An arginine on a helix of the target, an HdeA/HdeB family protein from Rhodoblastus, meets the first two helices of an 86-residue minibinder. Every structure and binding effect described here is computed, not measured.

Target: MNRNLFVAVALLAAFAGRPASAQVVLQMDQITCRQFLDADPERQILIGSWVGGYYSASKNLNIFQSIYAKRNTEVAVKYCEKHKDDSFLNVWMKTAH

Starting binder: SEDEAEAILEVLADILKELVTAIKKGNEEKIKEYAELLKHYVKVLKEAIKDEDEEIKDKIKSELIKIPNKFGNERAAKIFNEIVKS

Predicted structure:
């Protein structure tokens, strides 16, 4: 194989070399509303995007409609403010439409 | 549930606020987009309260019809009221 395949393999190997203790491993159904609300915006986007993708996969959807994703997140957040011990994933799945 | 309904009411107010902005800018494409969002979340609201007590339904309905009063825009209020009526 040529240089381009070698570069791609080298990049994967660099990422694979990280210690397991340095990686982030999240059980998404155990993230509470409190943890989501208290997270910084970057973590909120990461969690929300994953949960939105999880929802879409459960419905066999392969399109993203940002106008509904934004508003579904806002509904989930407003609900979470009154239900801080609930699972954020469960709240999202309940309130998404 | 009532808490889900209250969350949806807040989002409807936010969408209506954005509709008012689109009307003031004359952005007809955005006006149509926000009207469709309002239709969707009014439907979601009705589903969220369908099994609630009449007292809770009346409370949520009262809050819903008051939302346009916050913004003072005749066209937005007309669009919103037509959606709620349907």
């Amino acid at each position: 194989m040529n240089r381009n395949l070698f570069v791609a393999v080298a990049l994967l190997a660099a990422f694979a070399g990280r210690p397991a203790s340095a990686q982030v491993v999240l059980q998404m159904d155990q993230i509470t509303c409190r943890q989501f609300l208290d997270a910084d915006p970057e973590r909120q986007i990461l969690i929300g995007s994953w949960v939105g993708g999880y929802y879409s996969a459960s419905k066999n959807l392969n399109i993203f409609q940002s106008i509904y994703a934004k508003r579904n997140t806002e509904v989930a957040v407003k609900y979470c403010e009154k239900h801080k011990d609930d699972s954020f994933l469960n709240v999202w799945m309940k309130t998404a439409h | 549930s009532e808490d889900e309904a209250e969350a949806i009411l807040e989002v409807l107010a936010d969408i209506l606020k954005e509709l008012v902005t689109a009307i003031k800018k004359g952005n007809e494409e955005k006006i149509k987009e926000y009207a469709e969002l309002l239709k969707h979340y009014v439907k979601v609201l009705k589903e969220a309260i369908k099994d609630e007590d009449e007292e809770i339904k009346d409370k949520i309905k009262s809050e819903l019809i008051k939302i346009p009063n916050k913004f003072g825009n005749e066209r937005a209020a007309k669009i919103f009221n037509e959606i709620v009526k349907s």

That arginine is Arg71. All mutations are in the binder; otherwise, residues numbered 67 and above are the target's, and lower numbers are the binder's.

## Y34N

Would Y34N, replacing a second-helix tyrosine that grazes the target's Arg71, tighten or loosen the grip? Tighten it, the prediction says, and this variant becomes the working design. Asn34 also only brushes Arg71, so the contacts don't explain the gain.

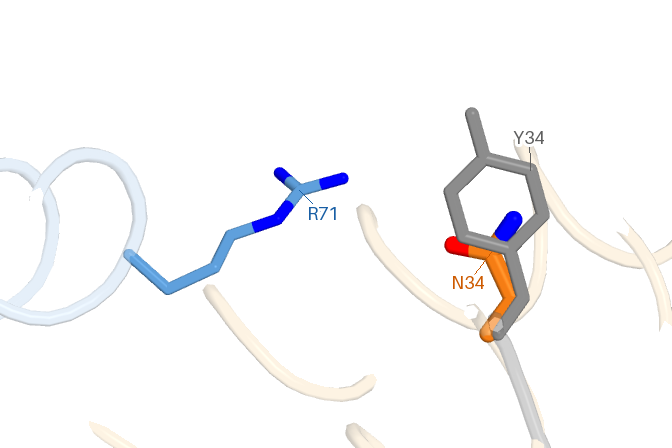
Y34N beside Arg71, with the old side chain gray, the new one orange and the target's residues blue. These views use one predicted model apiece and draw its polar contacts as dashes; the text follows the consensus of the predictions, so the two can differ.

## I8L, V11Y and V44A

Ile8 rests on Val75, Val11 on Arg71, Glu74, Val75 and Lys78, and Val44 on His97. What do I8L, V11Y and V44A do to affinity? They sharply reduce predicted affinity and leave no reliable pose. Tyrosine may overfill Val11's spot, though no mutation is isolated.

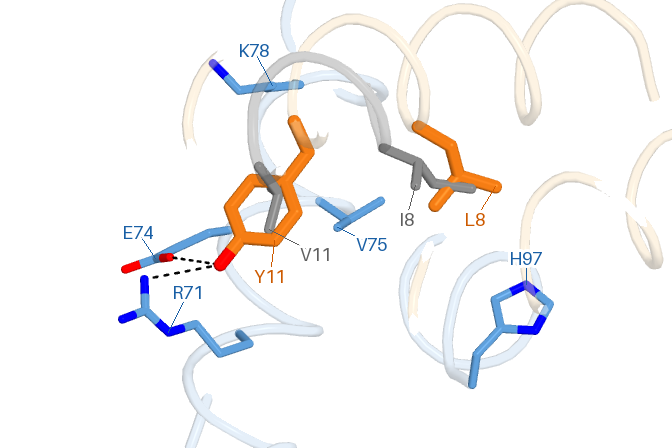
V11Y and I8L with Arg71, Glu74, Val75, Lys78 and His97.

## I8H and E18D

On the first helix, Ile8 touches Val75 and Glu18 hardly reaches Arg71. Do I8H and E18D affect binding? They seem to: predicted binding improves, and both are kept. His8 retains the Val75 contact, Asp18 forms a salt bridge with Arg71, and Tyr41 settles against Tyr68. Better charge pairing may help, but either mutation could be responsible.

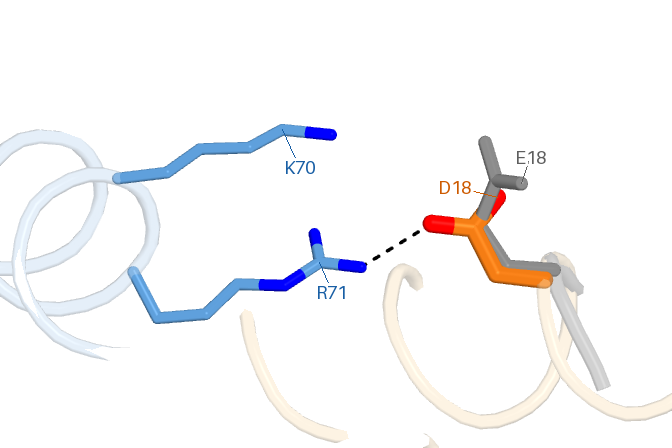
E18D with Lys70 and Arg71.

## A7K

If A7K replaced the first-helix alanine tucked against Lys78 and Tyr79, would binding suffer? Yes, modelled binding suffers badly. The binder adopts a different pose, with Lys7 against Tyr79 and His83. A long, positive side chain probably fits poorly so close to Lys78.

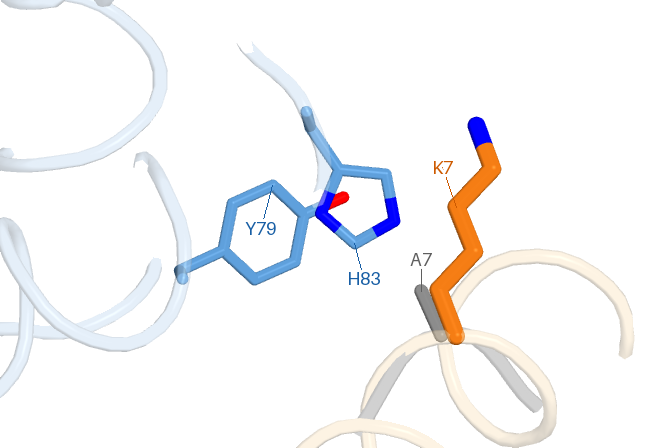
A7K with Tyr79 and His83, the old binder laid onto the new pose.

## E10K

Glu10, on the first helix, forms a salt bridge with Lys78. Does E10K make a better or a worse binder? A worse one, by prediction. Lys10 still touches Lys78, but attraction has presumably turned into repulsion.

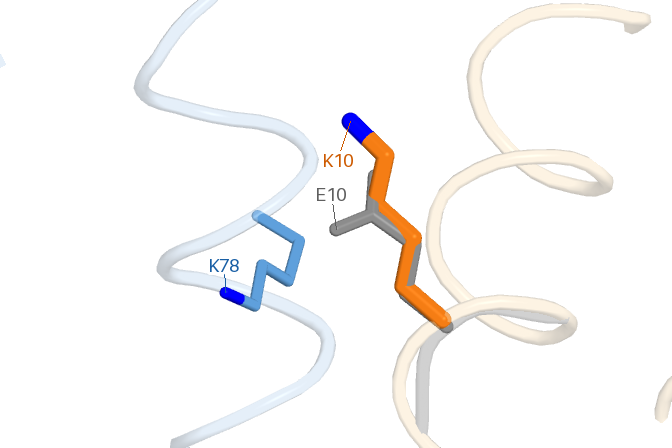
E10K beside Lys78.

## E33K and N34Q

On the second helix, Glu33 leans on Ile67 and Asn34 skims Arg71. Is a variant with E33K and N34Q likely to gain or lose affinity? It is expected to lose affinity. Lys33 makes no lasting contact, Gln34 only grazes Ile67 and Arg71, and Leu37 leaves Arg71. Looser packing at this edge may be the cause.

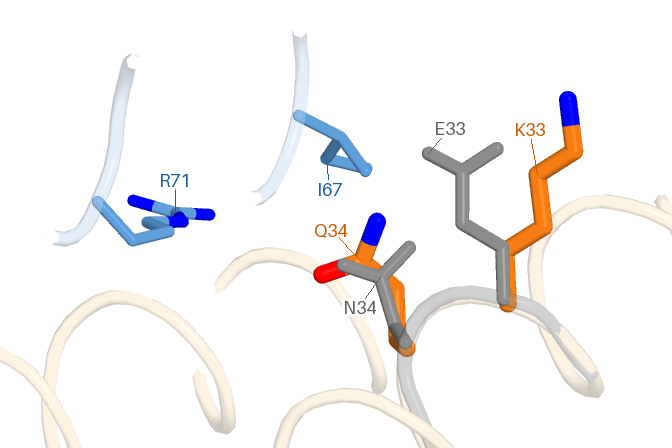
E33K and N34Q with Ile67 and Arg71.

## L37I and Y41I

Further along, Leu37 lies against Ile67, Tyr68 and Arg71. Tyr41 touches Tyr68 and Arg71 and hydrogen-bonds to Asn72 and the Tyr68 backbone. Would L37I with Y41I tighten or loosen the grip? Loosen it greatly, in the model. Ile37 misses Ile67 and Ile41 scarcely reaches Arg71 and Asn72, although His8 gains a hydrogen bond to the Thr95 backbone. Isoleucine lacks tyrosine's reach and hydroxyl, which plausibly contributes.

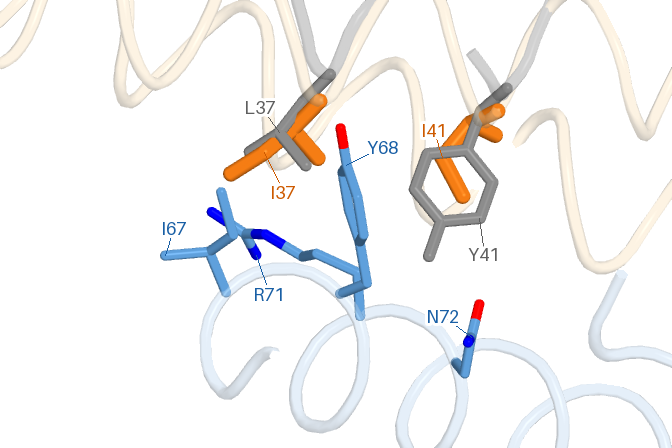
L37I and Y41I with Ile67, Tyr68, Arg71 and Asn72.

## S1D

Ser1, at the binder's tip, just brushes Tyr79. What does S1D do to affinity? It raises predicted affinity and joins the working design. Asp1 hydrogen-bonds to Tyr79 and forms a salt bridge with Lys94. A carboxylate can serve both partners, likely anchoring this end.

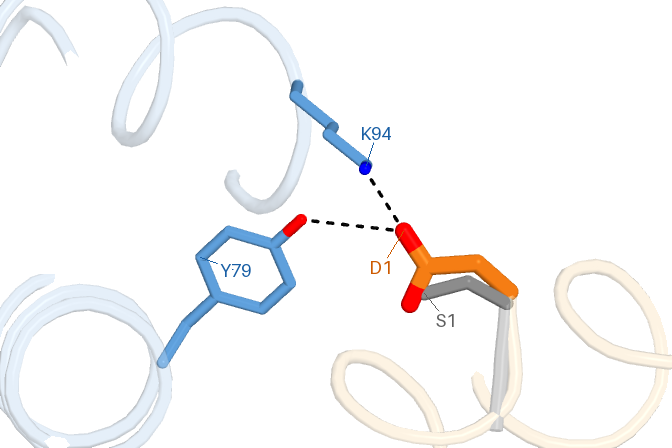
S1D with Tyr79 and Lys94.

## V11T

Does V11T, at the first-helix valine nestled among Arg71, Glu74 and Val75, affect binding? It seems to: computed binding weakens greatly. Thr11 keeps Arg71 and Val75 but loses Glu74, and Glu10's salt bridge to Lys78 breaks. Threonine is about valine's size, so the spot probably needs a nonpolar surface.

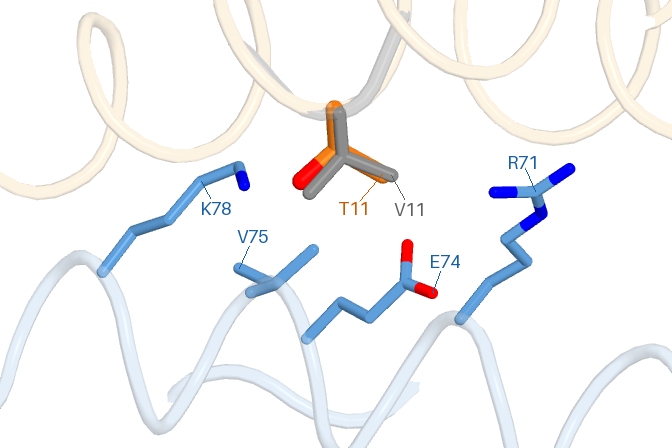
V11T with Arg71, Glu74, Val75 and Lys78.

## E10D

If E10D shortened the glutamate paired with Lys78, would binding suffer? No, it is predicted to hold steady, and the working design keeps Glu10. Asp10 touches Lys78 without the salt bridge, suggesting that the bridge matters less than avoiding a positive charge.

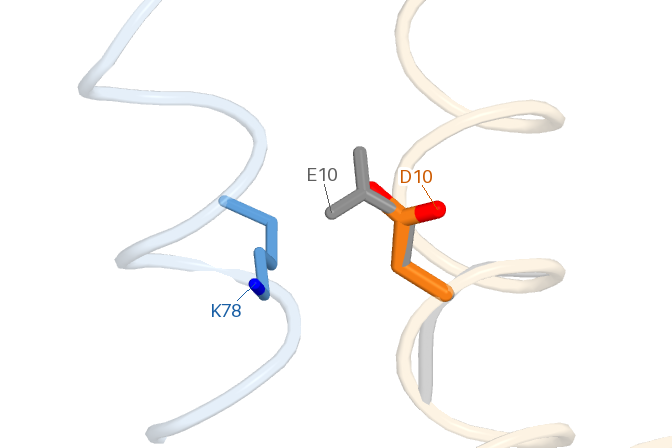
E10D beside Lys78.

## E4N

Glu4, early in the first helix, contacts Tyr79, Lys94 and Thr95. Does E4N make a better or a worse binder? Neither: predicted binding stays comparable, and the variant is set aside. Asn4 keeps only Tyr79, while His8 meets Thr95 and hydrogen-bonds to its backbone, perhaps an even trade.

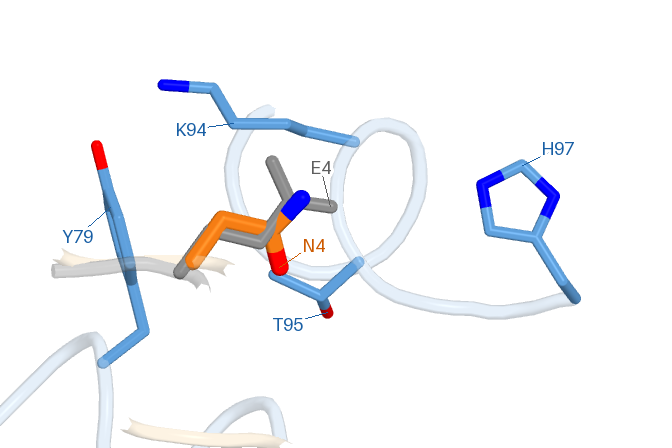
E4N with Tyr79, Lys94, Thr95 and His97.

## I15L, D18E and L37K

Ile15 rests on Arg71, Asp18 pairs with its charge, and Leu37 spans Ile67, Tyr68 and Arg71. Are I15L, D18E and L37K likely to add or cost affinity? A large loss is predicted. Leu15 holds Arg71 and Glu18 bridges to Lys70 and Arg71, but Lys37 keeps only Tyr68. Ala7 also loses Tyr79, and Glu33 loses Ile67. A positive charge in the nonpolar patch near Arg71 is one suspect.

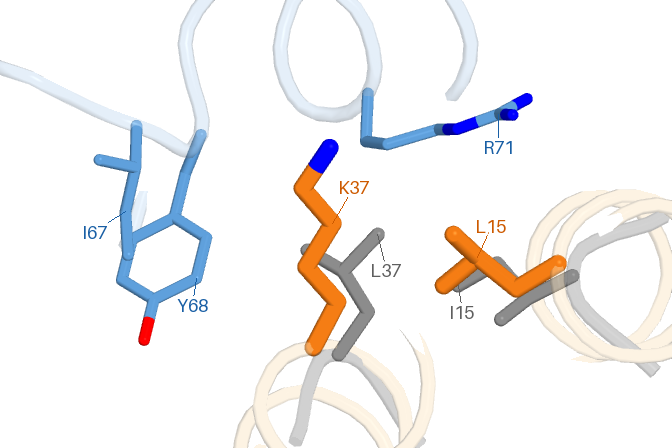
L37K and I15L with Ile67, Tyr68 and Arg71.

## E4Q, A7E and D14Q

Glu4 touches Tyr79, Lys94 and Thr95, Ala7 abuts Lys78 and Tyr79, and Asp14 sits near the like-charged Glu74. Would E4Q, A7E and D14Q tighten or loosen the grip? The modelled grip loosens drastically, with no trustworthy pose. Crowding at position 7 would agree with A7K, but the three effects can't be separated.

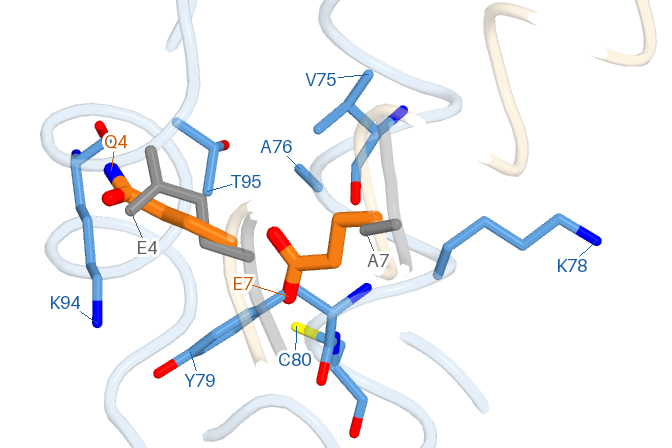
E4Q and A7E near Lys78, Tyr79, Lys94 and Thr95, the variant laid onto the earlier design's pose.

## E6K, E10Y and L37I

Glu6 grazes Lys82, Glu10 pairs with Lys78, and Leu37 covers Ile67, Tyr68 and Arg71. What do E6K, E10Y and L37I do to affinity? They reduce it steeply in the prediction, which cannot place the binder with confidence. Losing negative charge near the target's lysines may hurt, as may altering Leu37's shape.

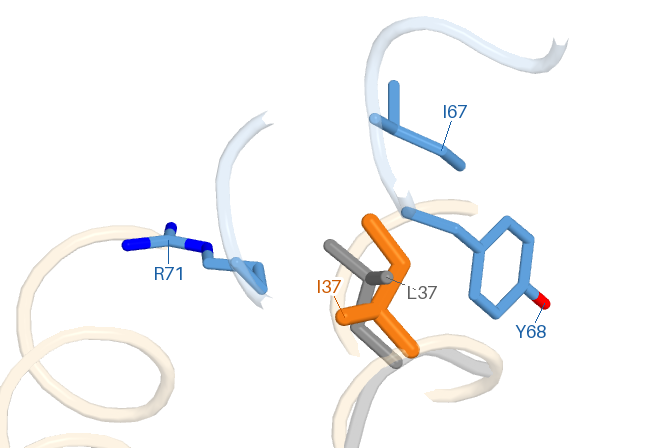
L37I with Ile67, Tyr68 and Arg71, the variant laid onto the earlier design's pose.

## E4L

Does E4L, replacing the glutamate against Tyr79, Lys94 and Thr95, affect binding? It doesn't appear to in the model, so Glu4 stays. Leu4 touches Tyr79 and Thr95, Asp1 loses its salt bridge, and Tyr41 gains a hydrogen bond to the Asn72 backbone. Position 4 apparently needs no charge.

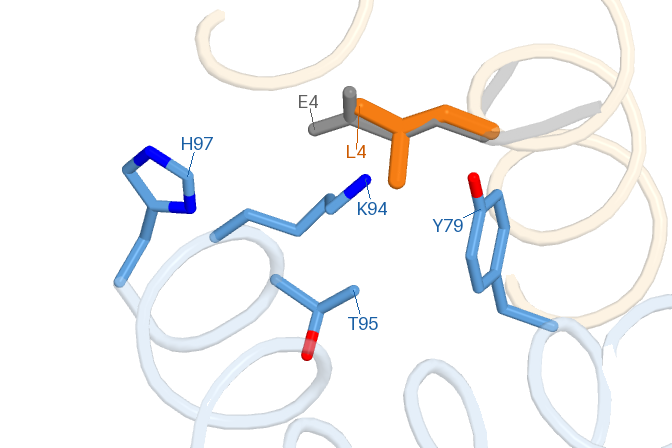
E4L with Tyr79, Lys94, Thr95 and His97.

## E4N, V44A and E74I

Glu4 contacts Tyr79, Lys94 and Thr95, and Val44 meets His97. The binder's own Glu74, on its fourth helix, has no stable target contact. If E4N, V44A and E74I were made, would binding suffer? No, predicted binding actually improves, and all three are carried forward.

Asn4 touches Tyr79, Ala44 keeps His97, and the binder's Ile74 remains unengaged. His8 and Tyr41 gain hydrogen bonds to the backbones of Thr95 and Asn72, respectively. Each bond has already appeared in a neutral variant, so the contacts leave the cause open.

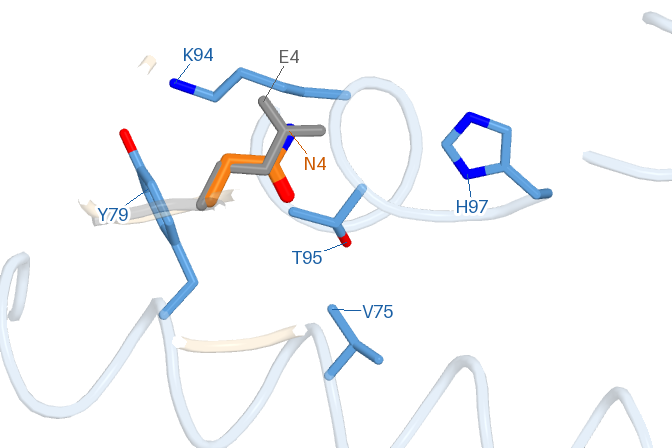
E4N with Val75, Tyr79, Lys94, Thr95 and His97.

## I15T and Y41D

Ile15 and Tyr41 both press on Arg71, and Tyr41 also hydrogen-bonds to Tyr68 and Asn72. Do I15T and Y41D make a better or a worse binder? A far worse one, as computed. Thr15 hydrogen-bonds to Arg71 and Asp41 forms a salt bridge with it, while Asp18 loses its own. These polar contacts seem a poor substitute for the original packing and tyrosine's bonds.

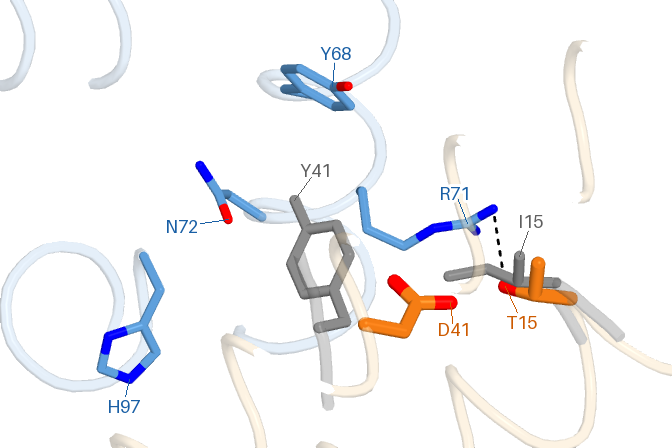
Y41D and I15T with Tyr68, Arg71, Asn72 and His97.

## N4F

Asn4 rests on Tyr79. Is the N4F variant likely to gain or lose affinity? It is predicted to lose affinity. Phe4 reaches Tyr79, Lys94 and Thr95, but Asp1's salt bridge disappears, as do the bonds from His8 and His40 to the Thr95 and His97 backbones. The bulky ring probably displaces its neighbours.

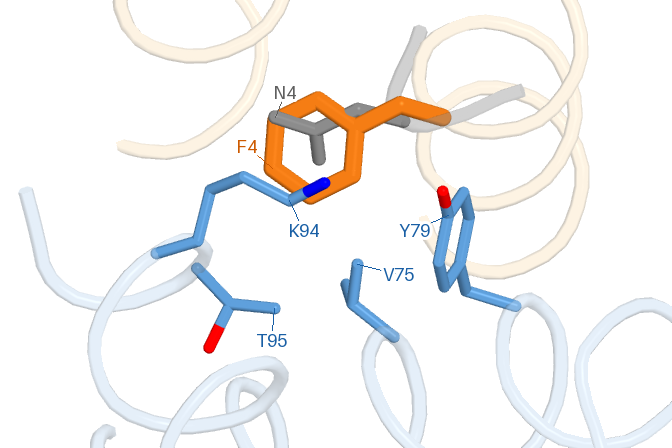
N4F with Val75, Tyr79, Lys94 and Thr95.

## What this target wants

The best design carries S1D, E4N, I8H, E18D, Y34N, V44A and E74I. It is predicted to bind far better than the start, with a confidently modelled interface.

Its sequence: DEDNAEAHLEVLADILKDLVTAIKKGNEEKIKENAELLKHYVKALKEAIKDEDEEIKDKIKSELIKIPNKFGNIRAAKIFNEIVKS

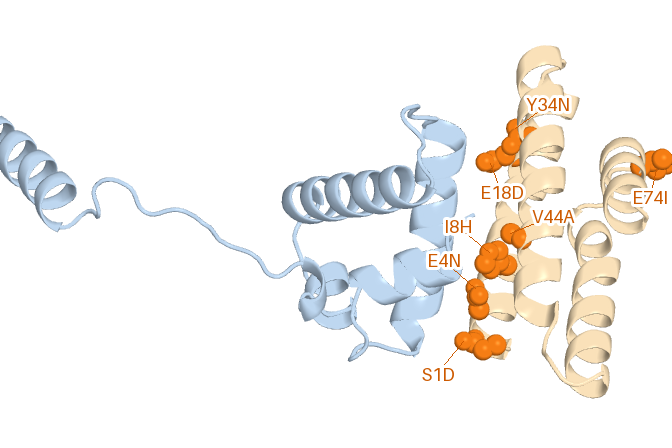
The final complex, with the target pale blue, the binder pale orange and side chains that differ from the start as orange spheres.

The predictions favor a closely packed centre: small Ala7 against Lys78 and Tyr79, and nonpolar Val11 against Arg71 and Val75. They also favor keeping Ile15, Leu37 and hydrogen-bonding Tyr41 around Tyr68, Arg71 and Asn72, though that evidence comes from combined mutations.

Around this centre, they favor acids facing the target's positive charges: Asp1 by Lys94, Glu or Asp at position 10 by Lys78, and, less certainly, Asp18 by Arg71. Position 4 accepts Glu, Asn or Leu. They argue against long, charged side chains at 7, a polar one at 11, a positive charge at 10, an aromatic ring at 4, and trading the packing around Arg71 for new salt bridges.